# Reshaping a three-helix minibinder, mutation by mutation

The target is the pyridoxamine 5'-phosphate oxidase putative domain-containing protein, and the binder is a 73-residue minibinder whose contacts come mostly from its second and third helices. Each verdict on binding here is a computed estimate that rests on scoring a modelled interface; neither the structures nor the outcomes are measured.

Target sequence: MDERQGSGPEHRAGPTERAHRTRPAEQDHRTRLTEQECREVLARTPAARLAVTRRGLPRIELVGLVHFDGEPVALLPEDSPVARALSEVISPRRLVALQTDDLTDSRREVHSVTAVARPRWIVGFDDVRECRRIAEARGLDVRSDTWFLAMTHPVLAGRRVSLRSVGQVPQDHARR

Starting design: SDEEAERLLAELKAAVKERKRARDRAAASGRSASSAGGVSERTILRYFLKAQEFNIDPEQYNEVVDEFDAVFA

The two are predicted to dock like this:
């Protein structure tokens, strides 16, 4: 039994074994969502966390989420800390991050998706009206002071987190 | 009312133009856009939101939207 190291022990075959269990890239690949899967998660989840940094200070806020014109769109109250942080600076080059999680139908996995983009305020006459309609149809509370922030051309990354394997691996057994 | 809608649209146009002038002055002097001053993006966004409550001509409204997008491009 060789057994392992604790998050560290390992049981495989010879010392080089550790080595070249350098296949975390294969494990990461298996847990990685495709771009299409990321888009599907974003399209069906009604809420996300939106993160921004202002003057070195991070701000995170729970926001409503809709899909409009091919992109994720966050709903922000105009007085929210993130809305204030974004609308009180001139620079259009700020990146923000949005993350949503979805528990799969089987309840065996969480699919987590992060979108990073330079956001854009949706203010077009028909665009605002359509975003409101979509959000209302989705059952979100759309107040008169709700602003819509599009995650334009986002870079997407997503992962699967297995709920069953996290709690069921008996590490103590592995150390023989 | 139509009068309120026209007044609000004029205020919105003025706010966006003032922001554009402030940006252009900062660029001409080689200064950071963040030091430009003038009407804040937050104020302009509140004007757009308020305008959605009125029967404003969509074409005129969207001309201001185009200018706003260019200022923040």

In the starting model, the binder's helix 2 lies along one patch of the target. Binder R42 reaches R84, S87 and W147 and hydrogen-bonds to the backbone of E78, while R46 forms a salt bridge with E78. L45 sits against W121 and W147, and L49 against D145. Further along, F48 meets V123, and Q52 meets V128 and R129.

Helix 3 covers a neighbouring patch. P58 rests on F125, Y61 and N62 hydrogen-bond to the backbones of V123 and F125, and V65 and F68 add apolar contact around V123. At the edge, R19 from helix 1 and A33 from a loop touch I90. This design is the first incumbent.

## F to D at position 54, F to I at position 72

F54 lies in the loop between helices 2 and 3 and has no steady contact with the target. F72, near the end of helix 3, only grazes I90. This variant makes the first residue acidic and the second a smaller apolar one.

The pair brings a large predicted loss, and the incumbent stays. The model no longer settles on a docked arrangement it trusts, so there are no new contacts to read. The old contacts don't explain so large a drop. One possibility is that a charge at position 54 disturbs the binder itself, but the two mutations are not separated.

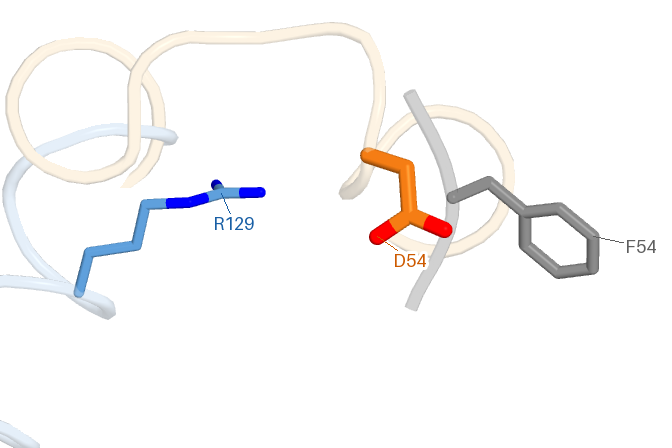
Close-up of F54D laid onto the earlier design's pose, with the old side chain in gray, the new one in orange and target residue R129 in blue. In every panel, a dashed line is a polar contact in that particular model; the discussion ignores those that don't recur across predictions.

## R to Q at position 46

R46 sits mid-helix 2, packed against target E78 and joined to it by a salt bridge. Glutamine stays polar but carries no charge.

By the score, this variant is far inferior, and the incumbent is kept. No reliable docked model emerges. Since this is the only mutation, the loss belongs to it, and the likely reason is that a neutral side chain cannot form the salt bridge with E78.

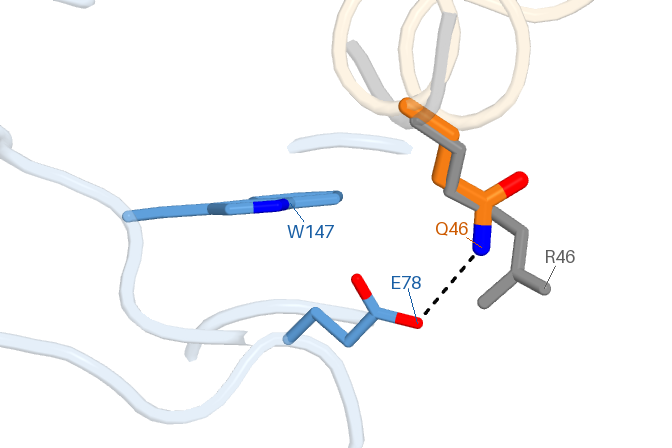
Close-up of R46Q with target residues E78 and W147.

## Q to D at position 52

Q52, near the end of helix 2, packs against V128. It also hydrogen-bonds to R129 twice over, once through its own backbone. Aspartate is shorter and negatively charged.

The mutation is expected to hurt badly, so the starting design remains the incumbent. The interface can't be modelled with confidence. Charge alone would not predict this, because an acid near R129 could be attractive. The contacts leave the result unexplained, though the shorter side chain may reach V128 less well.

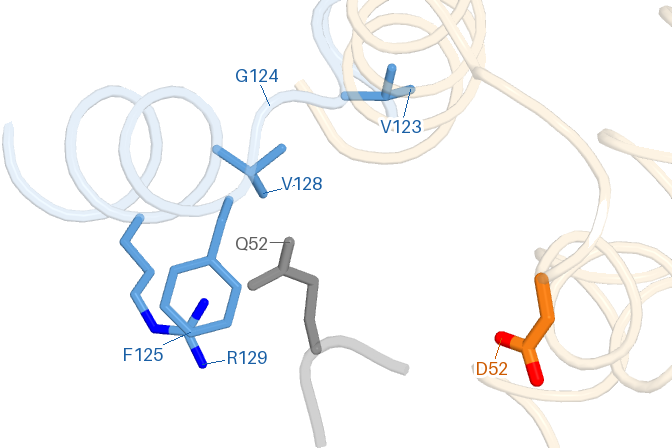
Close-up of Q52D laid onto the earlier design's pose, with target residues V123, G124, F125, V128 and R129.

## F to Y at position 48, Q to A at position 52

F48 packs on target V123 from helix 2, and Q52 makes the V128 and R129 contacts just described. Here the first residue gains a hydroxyl and the second is cut back to a methyl group.

A large predicted loss follows, and nothing is carried forward. Again there is no trustworthy pose. Alanine is too small to replace glutamine's reach and has no polar group to offer R129, which may contribute. Whether tyrosine at 48 does harm as well can't be told from this pair.

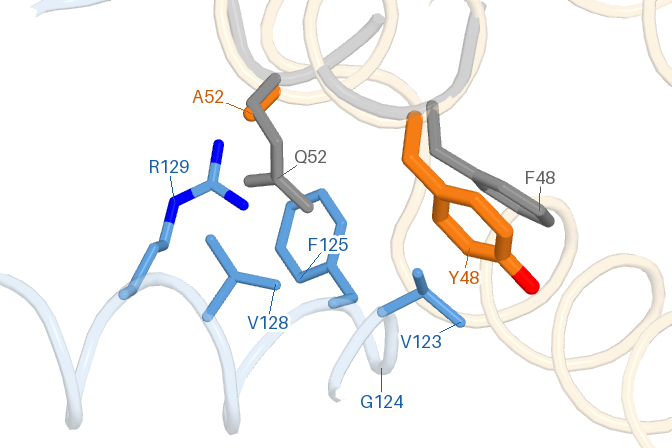
Close-up of F48Y and Q52A laid onto the earlier design's pose, with target residues V123, G124, F125, V128 and R129.

## R to I at position 19, Q to M at position 52

R19, on helix 1, packs on I90 at the rim of the interface. Q52 is changed again, this time to methionine, which is similar in length but apolar.

The variant ranks far below the incumbent, which stands. The predicted complex loses its definition, so neither new side chain can be placed against the target. Methionine gives up glutamine's polar group near R129, a plausible cost, but the share owed to R19 remains open.

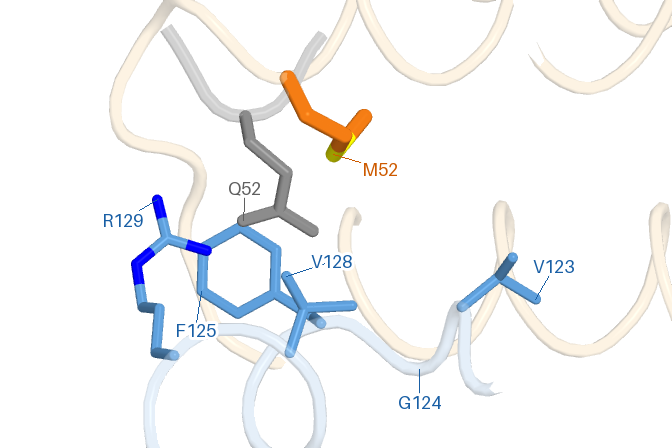
Close-up of Q52M laid onto the earlier design's pose, with target residues V123, G124, F125, V128 and R129.

## F to V at position 48, N to L at position 62

F48 packs on V123, and N62, on helix 3, hydrogen-bonds to the backbone of F125. Valine is a smaller apolar residue than phenylalanine, while leucine replaces a polar side chain with a greasy one.

Together they are expected to hurt severely, and the incumbent is unchanged. No dependable interface is left to inspect. Leucine cannot make N62's hydrogen bond, and valine offers less surface to V123; either could matter, and the variant does not say which.

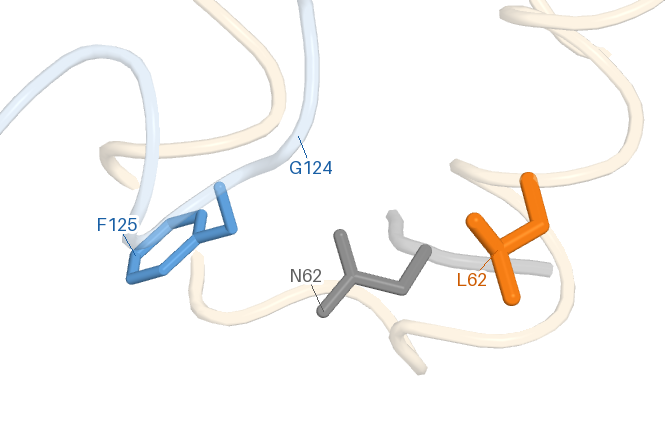
Close-up of N62L laid onto the earlier design's pose, with target residues G124 and F125.

## L to M at position 45, R to M at position 46

L45 packs between the target's two tryptophans, W121 and W147. Its neighbour R46 holds the salt bridge with E78. Both become methionine, which is flexible and uncharged.

The score puts this variant far behind, and both mutations are dropped. The model finds no convincing way to dock it. Losing the positive charge opposite E78 is a likely contributor, in keeping with the glutamine variant at 46. The effect of L45 alone stays unknown.

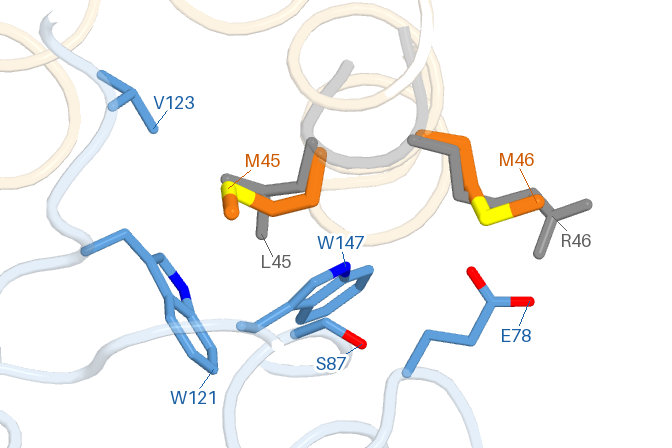
Close-up of L45M and R46M with target residues E78, S87, W121, V123 and W147.

## R to H at position 42, P to L at position 58

R42 is the busiest residue on helix 2. It hydrogen-bonds to the backbone of E78, packs on R84, S87 and W147, and shares a backbone-to-backbone hydrogen bond with S87, all despite sitting close to the like charge of R84. P58, at the start of helix 3, packs on F125.

The result is a predicted loss, plain rather than large, and the incumbent holds. This time the interface can be read. H42 keeps the hydrogen bond to E78's backbone and still packs on R84 and W147, but not on S87. L58 stays on F125. Elsewhere, R46 loses its salt bridge with E78, and N62 its hydrogen bond to F125's backbone. Fewer polar links may explain the drop, though the two mutations can't be told apart.

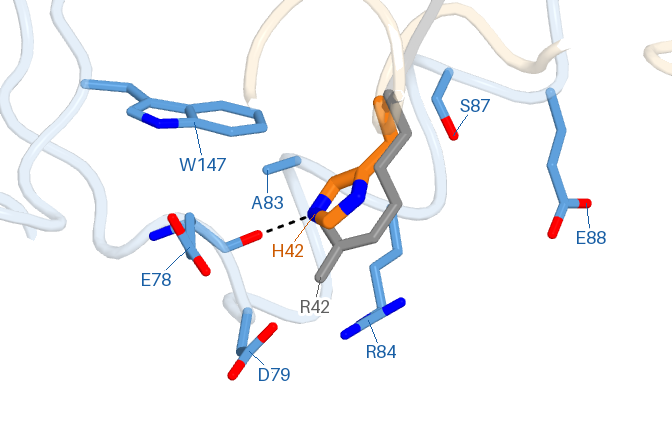
Close-up of R42H with target residues E78, D79, A83, R84, S87, E88 and W147.

## R to Q at position 42, R to E at position 46

Both helix 2 arginines change here. R42 gives up its charge, and R46, the salt-bridge partner of E78, becomes an acid.

The predicted loss is large, and the starting design is still the one to beat. No pose can be relied on. A glutamate at 46 would face the target's E78 with like charge, which probably counts against it; the part played by Q42 is not isolated.

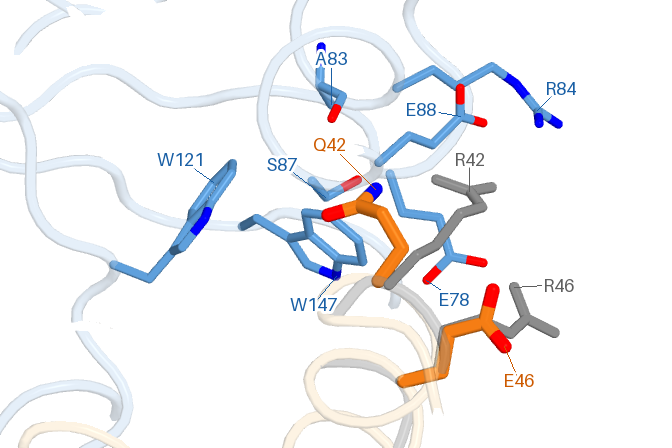
Close-up of R42Q and R46E laid onto the earlier design's pose, with target residues E78, A83, R84, S87, E88, W121 and W147.

## I to E at position 56, P to I at position 58

I56, in the loop before helix 3, makes only marginal contact with F125, whereas P58 packs on it properly. The variant places an acid at 56 and a branched apolar residue at 58.

It proves far inferior by the score, so neither mutation is kept. The docked arrangement is again uncertain. A charged residue beside the aromatic F125 is a poor chemical match and may be part of the cause, but the isoleucine can't be ruled out.

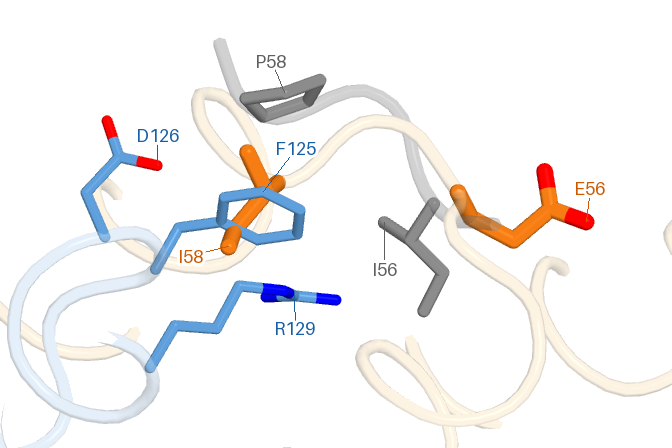
Close-up of I56E and P58I laid onto the earlier design's pose, with target residues F125, D126 and R129.

## R to L at position 42, L to S at position 49

R42 has its network around E78, R84, S87 and W147, and L49, one of the apolar residues on helix 2, packs on D145. The first turns apolar and the second small and polar.

This combination is expected to hurt a great deal, and the incumbent survives. There is no solid model of the contacts. Leucine cannot make R42's side-chain hydrogen bond to E78's backbone, which fits a loss, yet the serine may contribute too.

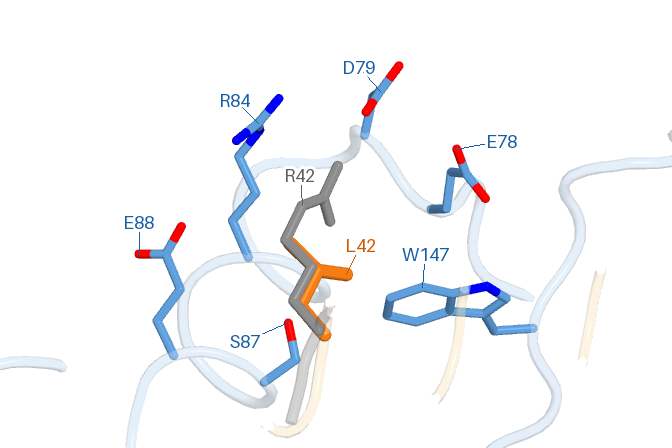
Close-up of R42L laid onto the earlier design's pose, with target residues E78, D79, R84, S87, E88 and W147.

## R to Q at position 42, P to L at position 58

Glutamine at 42 now comes with leucine at 58. The residues they replace are the networked arginine and the proline that rests on F125.

The variant is inferior by the score, though not drastically, and the incumbent remains. Q42 touches only W147, while L58 still packs on F125. E41 picks up a hydrogen bond to S87, but N62 loses its bond to F125's backbone. Glutamine is shorter than arginine and uncharged, which may be why so much of the network around 42 disappears. The leucine may share the blame.

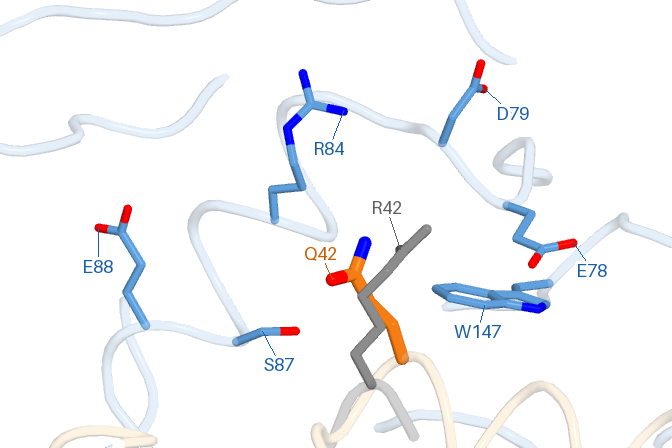
Close-up of R42Q with target residues E78, D79, R84, S87, E88 and W147.

## R to D at position 42

Here R42 changes alone, from a long, positive side chain to a short, negative one.

A large predicted loss results, and the incumbent does not change. The model offers no settled interface. With nothing else altered, the loss is attributable to D42. An acid near E78 is likely to be repelled, and it is too short to replace arginine's packing.

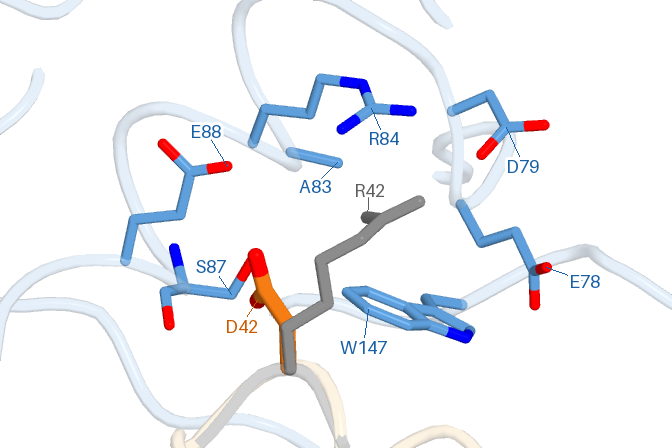
Close-up of R42D laid onto the earlier design's pose, with target residues E78, D79, A83, R84, S87, E88 and W147.

## Q to M at position 52

Methionine returns at position 52, now without a partner. It replaces the glutamine that packs on V128 and hydrogen-bonds to R129.

The mutation is expected to hurt badly on its own, so the incumbent stays. No confident contacts can be assigned. Methionine is long enough to touch V128, so the missing polar group is the likelier problem. This also shows that the earlier pairing with isoleucine at 19 needs no contribution from position 19 to fail.

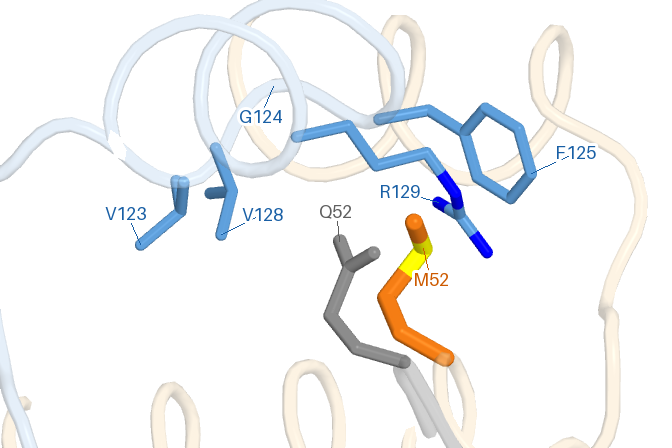
Close-up of Q52M laid onto the earlier design's pose, with target residues V123, G124, F125, V128 and R129.

## F to M at position 54

Position 54, in the loop after helix 2, is revisited. F54 makes no steady contact with the target, and methionine swaps its aromatic ring for a flexible apolar chain.

This one is a predicted gain, and M54 is carried forward in a new incumbent. M54 has no steady target contact either, so the interface does not explain the improvement. An indirect effect through the binder's own packing is possible, since the residue stays apolar.

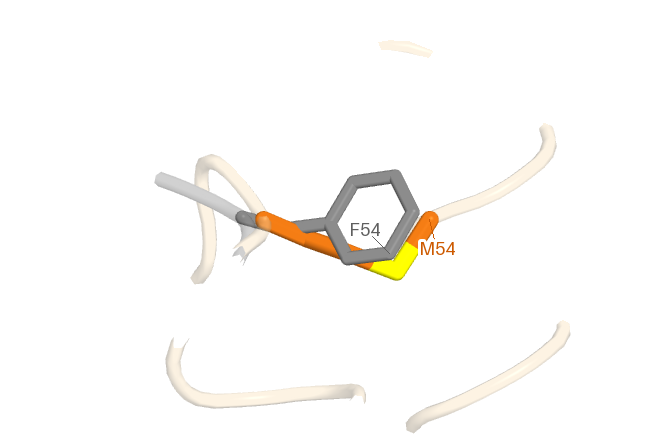
Close-up of F54M, with no target residue close enough to be drawn.

## E to Q at position 53, F to Y at position 68

Both mutations are made on the incumbent with M54. E53, at the end of helix 2, barely reaches target S144. F68, on helix 3, packs on W121 and V123. Glutamine removes a negative charge, and tyrosine adds a hydroxyl to the ring.

The variant is superior by the score, and both mutations are kept. Q53 now hydrogen-bonds to the backbone of S144. Y68 still packs on V123 but no longer on W121, and R46 gains packing on W147. The new polar link at 53 is a reasonable explanation, though the pair is never split.

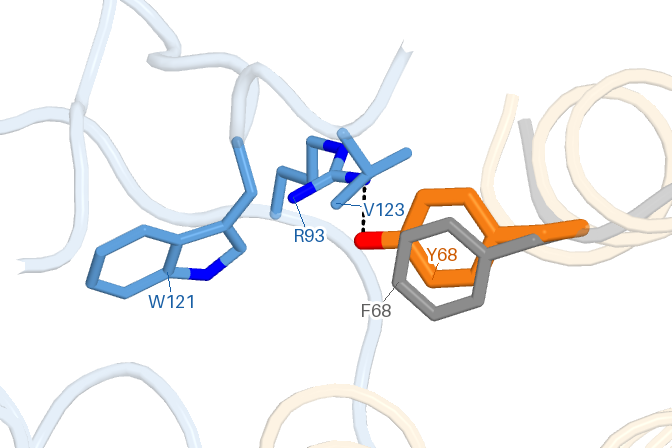
Close-up of F68Y with target residues R93, W121 and V123.

## The resulting design

The best design of the run carries M54, Q53 and Y68, and is predicted to be far better than the starting design.

Final design: SDEEAERLLAELKAAVKERKRARDRAAASGRSASSAGGVSERTILRYFLKAQQMNIDPEQYNEVVDEYDAVFA

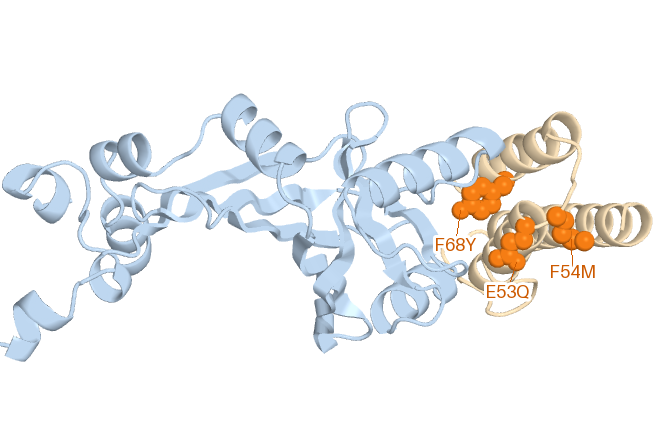
The whole final complex, with the target in pale blue, the binder in pale orange and the side chains that differ from the start as orange spheres.

## What this target wants from a binder

The predictions favor a positively charged stretch on helix 2 facing E78. At position 46 arginine should stay: glutamine alone is costly, and in the final model R46 holds its salt bridge while packing on W147. Position 42 also favors arginine, despite the nearby R84. Aspartate alone is strongly disfavored there, and histidine, glutamine and leucine appear only in losing pairs.

Position 52 favors glutamine. Aspartate and methionine each fail alone, and alanine fails in a pair. The reason is less certain than the preference, because the final model keeps Q52 against V128 without its hydrogen bonds to R129.

Around W121, W147 and V123, apolar and aromatic side chains are favored: L45, L49, F48, V65 and an aromatic at 68. Evidence against replacing L45, L49 or F48 comes only from pairs. Near F125, the predictions favor keeping P58 for packing and N62 for its hydrogen bond to the backbone, with the same caution.

At the end of helix 2, a neutral polar residue at 53 looks useful for reaching S144. Position 54 does not touch the target, yet methionine is favored there over phenylalanine, while aspartate appears only in a losing pair. What to avoid, above all, is negative charge facing E78 and the loss of arginine at 46 or glutamine at 52.